Biochemist: The target is 39S ribosomal protein L53, mitochondrial-like, from Myida: MVFKPKHLSDIAKLSMVLKDFHLKPVKTLTFSFDPFESNTKSIRDCLQILTSKRVKREGAPRYKIDVRSDRSHPHIDVDFNDGHKIIFKTEHLKPYDVVSRLDVFCKAKDTSLGEADIALTKMAGKQKRKK

The starting nanobody is: QVQLVESGGGSVQAGGSLRLSCAASGSISNIVLYGWFRQAPGKEREGVAALNAADGKAYYADSVKGRFTVSLDNAKNTVYLQMNSLKPEDTALYYCAAFDKNYLSNNHGHIFSYWGQGTQVTVSA

Computed backbone of the complex, before any changes:
């Protein structure tokens, strides 16, 4: 029987997800938090992970930091290049929860595979588009 | 890699003013926020003001809004806290802090990575 997920450390699970993680379909990441509150550990850790050199080398989105002073709860807003938007309310999410779910969305939207397939198809047809 | 040195603390009568300074030096190009915190005897450290280093936008705790102003002199890399209409409850040790997006300290459990040693403000009735 394989190791049950609840027996893996959060660090080990995160490391596994990060092995091929990318943000290519993401246009903008906005990190919103109140710096005076103590509920910011997860968004801080996510910020460190998502802005790391490892993640950036595959294509970095625009990073925005939205500082608040109204005791609002921390969240990460993800705006994808295709116009889709999602929000992670990080107060009760571990970094693994955020990164693993973001990985699923990014893999599903990965146009680099579709672009390669389209390029092969276009060798046969030329309706093109330009640019 | 970042050093923060506060100055300008002292004693003042209620209703008076003080201006605190925080000189920042070292590898400061990645600083996202500067912050001012304070800790009174027997109380937890609390946030007072923060300033976005890129656009100068300022943020304040409700207890100091309208009385305190935070600002940054980019030429001197110095953050100021102008404190007006001081009250005895403003008496505290005041700390400057900086958030570096590329370096997160595990000490303190806060987003701010670097902290000064503090400057005392005492407000007499």

All structures and binding effects here come from prediction, not from laboratory measurement.

Numbering sequentially along each chain, binder L33 in CDR1 touches target F33, P35 and V67. Is L33F worth synthesizing for tighter binding?

Structural biologist: No, it is predicted to bind worse, and no reliable pose emerges. Phenylalanine keeps the hydrophobic character, so its broad, rigid ring may be the problem.

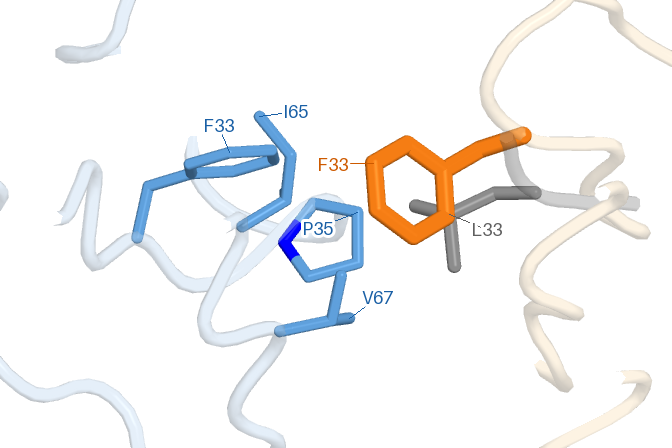
L33F beside target F33, P35, I65 and V67, with the old side chain gray, the new one orange and target residues blue. Throughout, dashed lines are the polar contacts of just the one model drawn; the description keeps to bonds found in a majority of the models.

Biochemist: Y59 in CDR2 rests against target V67. Does Y59W change the binder's hold?

Structural biologist: Yes, it loses hold in the model, and its placement becomes uncertain. The larger indole may not fit where tyrosine does.

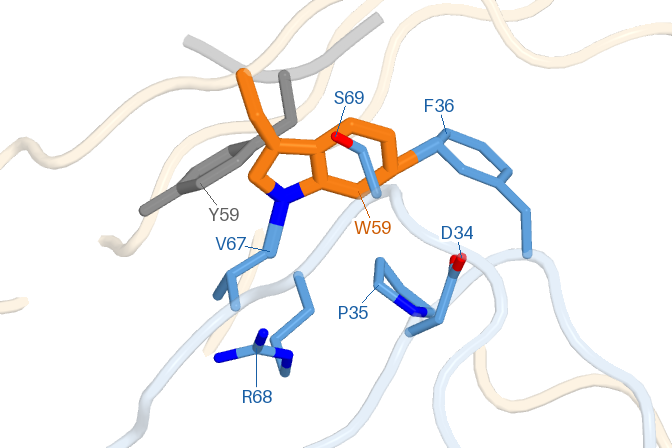
Y59W near target F36, V67 and S69.

Biochemist: F99 in CDR3 contacts target L47. Does F99R weaken the interaction?

Structural biologist: Yes, severely, by prediction, with no dependable pose. Arginine probably suffers from bringing charge to a hydrophobic contact near the target's own positive R44.

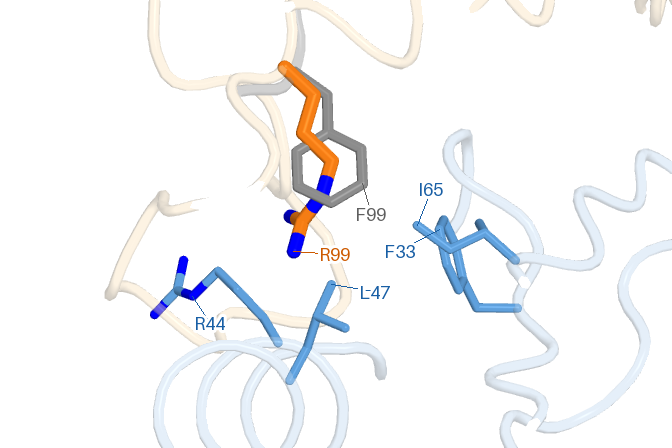
F99R laid onto the template's pose, near target F33, R44 and L47.

Biochemist: Back at binder L33, against target F33, P35 and V67, is L33R worth making?

Structural biologist: No, predicted binding is far worse, and the model cannot settle on a pose. Burying a charge among those nonpolar residues is presumably costly.

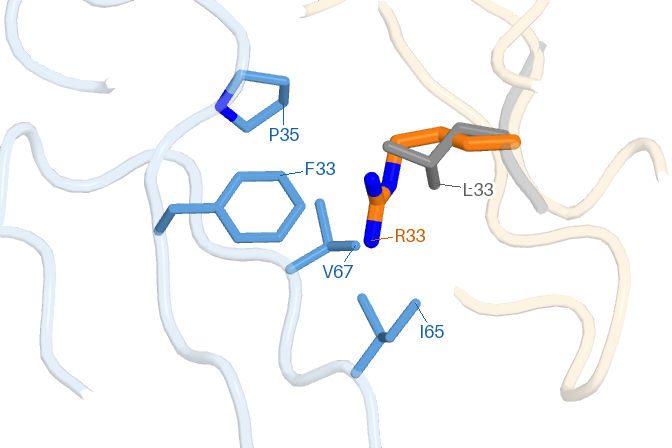
L33R laid onto the template's pose, near target F33, P35 and V67.

Biochemist: Y59 meets target V67, F99 meets L47, and I111 in CDR3 meets F33, P35 and R44. Does Y59F+F99L+I111L hold on differently?

Structural biologist: Yes, its predicted grip is weaker, without a trustworthy pose. These conservative swaps hint that exact shape matters, but none can be blamed individually.

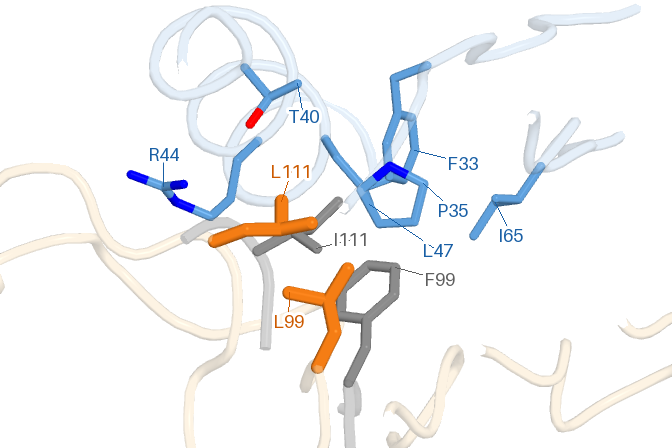
I111L and F99L near target F33, P35, R44 and L47.

Biochemist: G109 in CDR3 only grazes target R44. Does G109P weaken the interaction?

Structural biologist: No, it is predicted to tighten, so this becomes the template. Proline sits against target S38 and forms backbone-to-backbone hydrogen bonds with T40 and K41. Binder D100's backbone also bonds to target Q48, although binder V32 leaves target I65. Replacing flexible glycine probably steadies a loop shape that suits this surface.

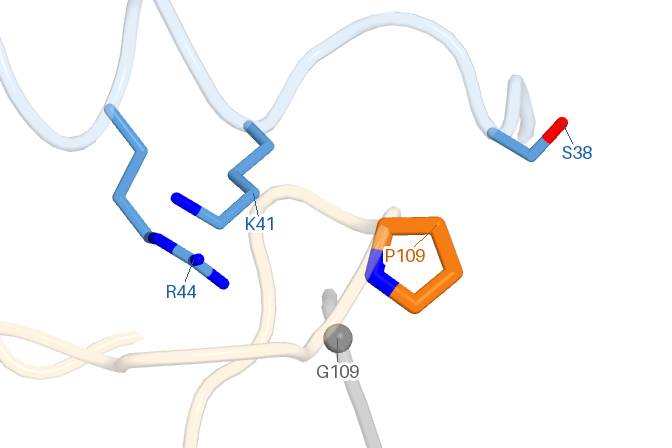
G109P near target S38, K41 and R44.

Biochemist: Next door, H108 brushes target K41 and R44. Would H108D be worth synthesizing?

Structural biologist: Likely yes: predicted binding improves, and it joins the template. D108's backbone hydrogen-bonds to target R44, as does binder N106, and P109's backbone adds a bond to target T40. Negative charge plausibly suits this basic patch, though no salt bridge appears.

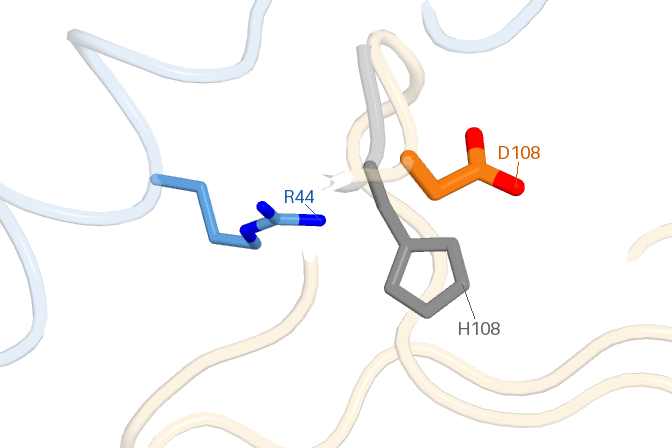
H108D beside target R44.

Biochemist: With D108's backbone now bonded to target R44, does D108T alter the hold?

Structural biologist: Yes, the modelled hold slips. Threonine, like histidine, only skims target K41 and R44. Aspartate's charge or backbone preferences may be what positions the loop for that bond.

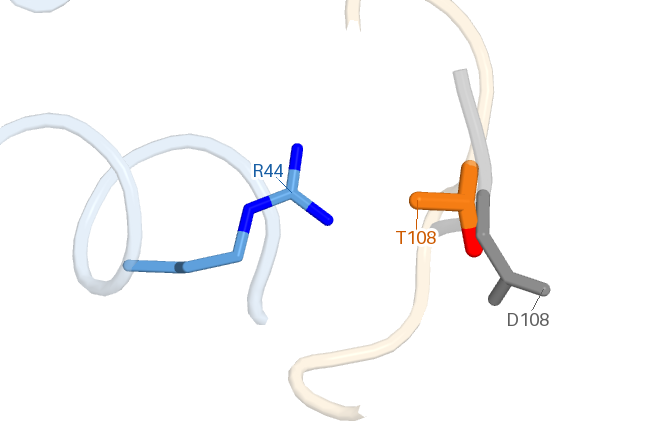
D108T beside target R44.

Biochemist: N107, also in CDR3, has just a glancing contact with target K41. Does N107D weaken binding?

Structural biologist: No, predicted binding is essentially unaffected, and the template keeps asparagine. Aspartate remains just as peripheral to K41, so a nearby opposite charge is apparently not enough.

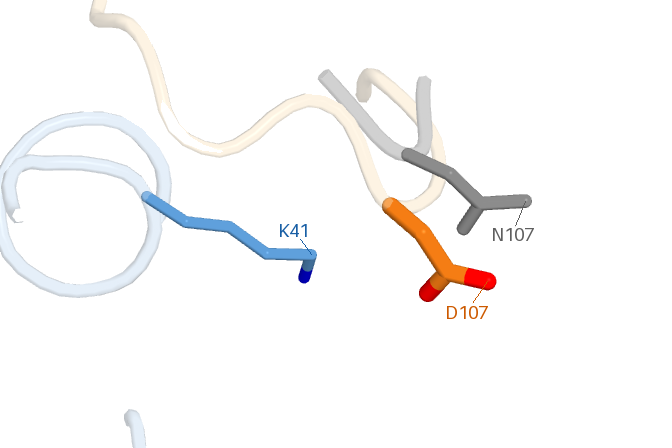
N107D beside target K41.

Biochemist: K101 in CDR3 hardly reaches target Q48. Should K101L be synthesized?

Structural biologist: Probably, since it is predicted to bind better, and it carries forward. Leucine settles against target L47, a natural hydrophobic partner. Binder N102 gains a backbone hydrogen bond to target Q48, while binder Y103 loses its own but leans on Q48 and I49.

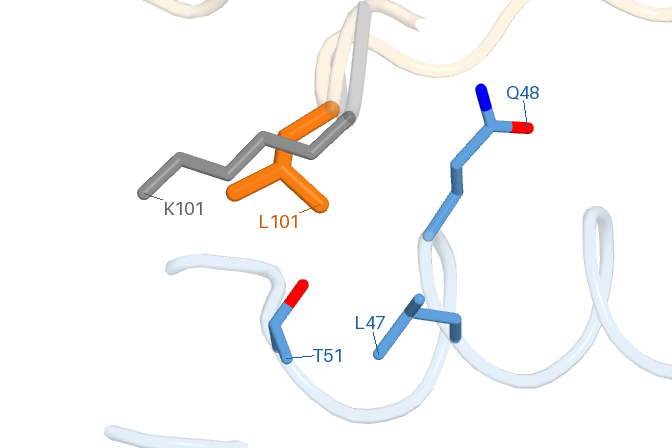
K101L near target L47, Q48 and T51.

Biochemist: Besides N102's bond to target Q48, I111 touches target F33, P35, T40 and R44, its backbone bonding to T40, and S113 grazes R44 and Q48. Does N102Y+I111P+S113F change the hold?

Structural biologist: Yes, the predicted hold is far weaker, with no credible pose. Proline lacks a backbone NH and could distort the loop, but either new aromatic might also interfere.

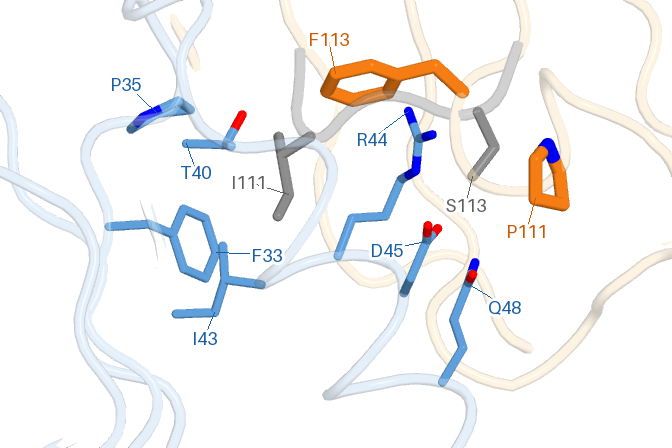
I111P and S113F laid onto the template's pose, near target F33, T40, R44 and Q48.

Biochemist: L101 touches target L47, H110 touches S38 and bonds to R44 through its backbone, and I111 sits as before. Does L101Q+H110S+I111W weaken the interaction?

Structural biologist: Yes, greatly, in the prediction, and the pose is unresolved. Glutamine is less suited to L47, serine offers less surface, and tryptophan may crowd its neighbors. Their effects cannot be separated.

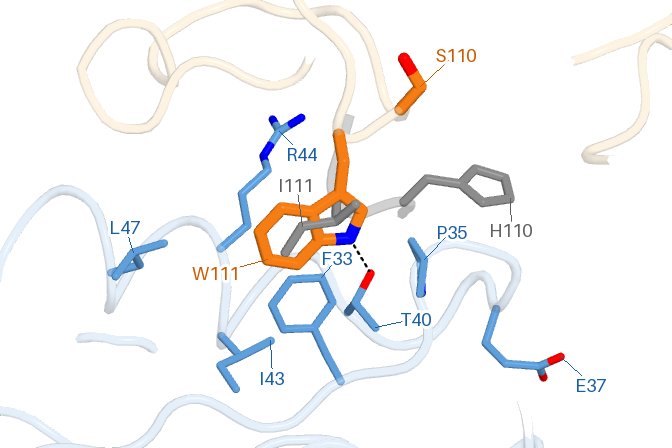
I111W and H110S near target F33, P35, T40 and R44.

Biochemist: L33 now contacts target P35 and V67, F99 contacts R44, L47 and Q48, and I111 is unchanged. Is L33D+F99H+I111L worth making?

Structural biologist: No, it is expected to bind far worse and has no convincing pose. Added polarity at two hydrophobic contacts is a plausible cause, though I111L may contribute.

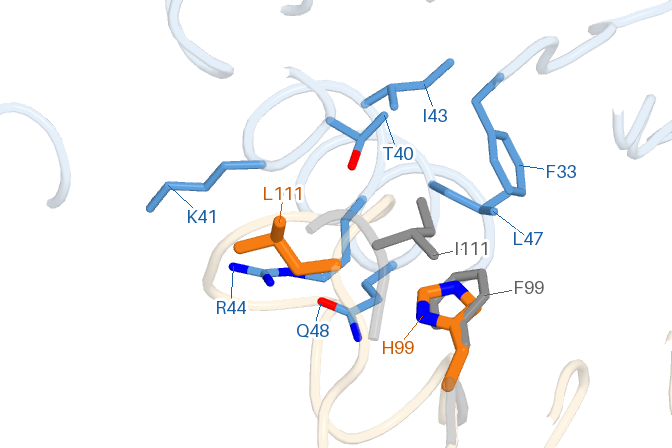
I111L and F99H laid onto the template's pose, near target F33, R44 and L47.

Biochemist: Y59 now spans target F36, V67 and S69. Does Y59L hold on any differently?

Structural biologist: Yes, it holds less well in the model. Leucine touches target V67, R68 and S69 but misses F36, and binder Y103 loses its packing with target Q48 and I49. Tyrosine's ring may help seat the whole binder.

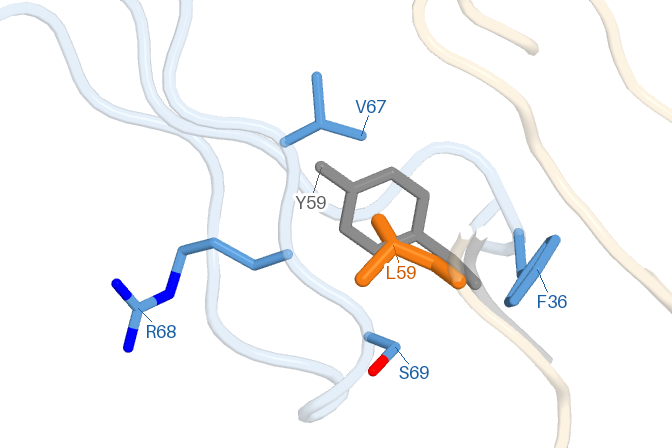
Y59L near target F36, V67, R68 and S69.

Biochemist: In CDR3, the backbones of D100 and N102 bond to target Q48, while S105 makes no lasting contact. Does D100S+N102R+S105L weaken the interaction?

Structural biologist: No, the computed interaction tightens, giving a new template. S100 has no stable contact and R102 merely brushes Q48, but L105 lies against target D45. That added contact might offset the lost bonds, though no mutation can take the credit alone.

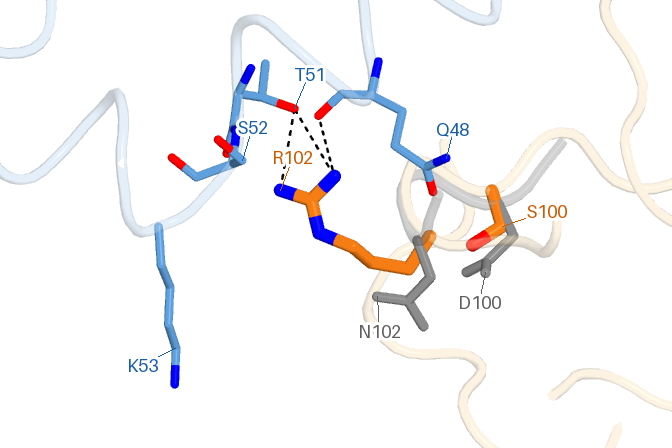
N102R and D100S near target Q48, T51, S52 and K53.

Biochemist: Y59 still lies across target F36, V67 and S69. Is Y59I worth synthesizing?

Structural biologist: No, the prediction is weaker binding. Isoleucine touches target P35, F36 and S69 but loses V67. Neither aliphatic replacement reaches both F36 and V67, and tryptophan also fares worse, suggesting tyrosine has the appropriate size and shape.

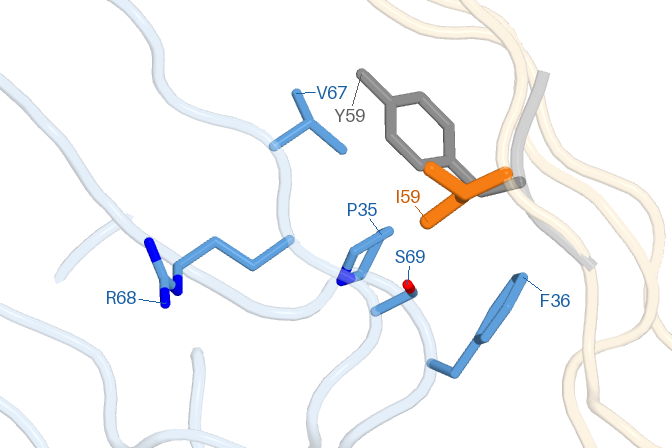
Y59I near target P35, F36, V67 and S69.

Biochemist: Binder L33 currently touches target F33 and V67. Does L33Y affect the hold?

Structural biologist: Yes, the predicted hold drops sharply, leaving no reliable pose. Together with phenylalanine and arginine, this suggests a snug nonpolar site that resists larger side chains.

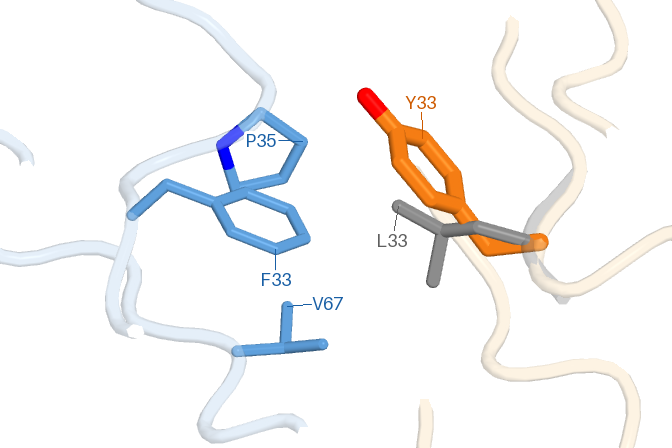
L33Y laid onto the template's pose, near target F33, P35 and V67.

Biochemist: I111 still contacts target F33, P35, T40 and R44, with its backbone bond to T40. Does I111N weaken the interaction?

Structural biologist: Yes, substantially, according to the model. Asparagine touches and hydrogen-bonds to R44 but gives up F33, P35 and T40. Although binder L105 gains target I49, binder N106 and D108 lose their bonds to R44, and P109 leaves S38. Isoleucine seems to anchor the surrounding loop in a way that new polar contacts cannot replace.

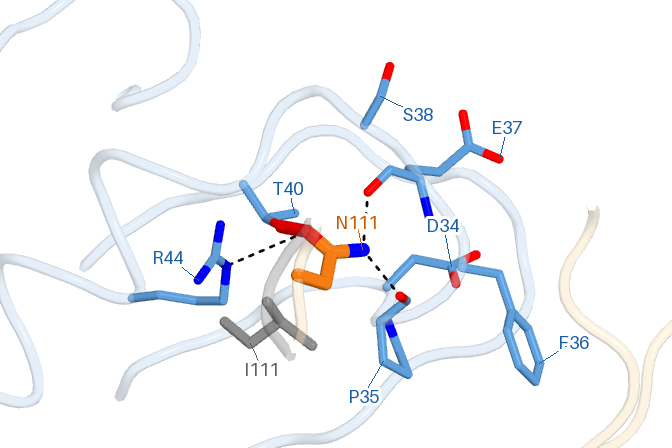
I111N near target P35, S38, T40 and R44.

Biochemist: Which design comes out best overall?

Structural biologist: The one carrying D100S+K101L+N102R+S105L+H108D+G109P, all in CDR3. It is predicted to bind far better than the start, with a confidently modelled interface: QVQLVESGGGSVQAGGSLRLSCAASGSISNIVLYGWFRQAPGKEREGVAALNAADGKAYYADSVKGRFTVSLDNAKNTVYLQMNSLKPEDTALYYCAAFSLRYLLNNDPHIFSYWGQGTQVTVSA

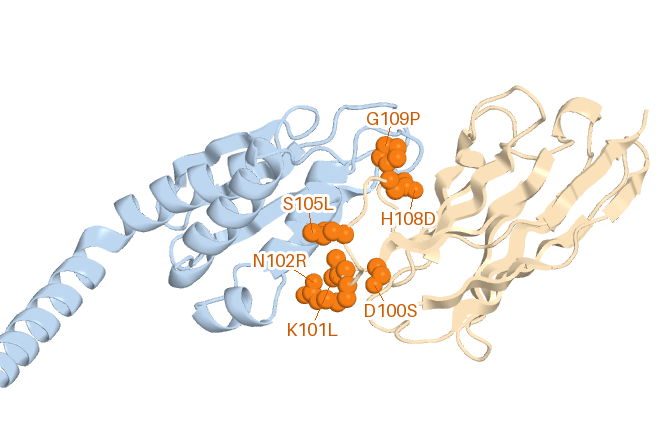
The final complex, with the target pale blue, the binder pale orange and the side chains that differ from the start as orange spheres.

Biochemist: What does this target want from a binder?

Structural biologist: The predictions favor closely fitted hydrophobic side chains over target F33, P35, F36, L47 and V67. On the binder, that means compact leucine at 33, tyrosine at 59, phenylalanine at 99, leucine at 101 and isoleucine at 111.

They also favor a CDR3 shaped to hydrogen-bond with target T40, K41 and R44, largely through its backbone. Proline at 109 and aspartate at 108 appear to support that shape, with binder N106 and H110 also bonding to R44. Binder Y103 bonds to target R44, D45 and Q48, while the mutations at 100, 102 and 105 are supported only as a set.

The predictions argue against bulky or charged residues at binder position 33, arginine at 99, tryptophan or aliphatic replacements at 59, threonine at 108, and trading the hydrophobic anchor at 111 for polar contacts.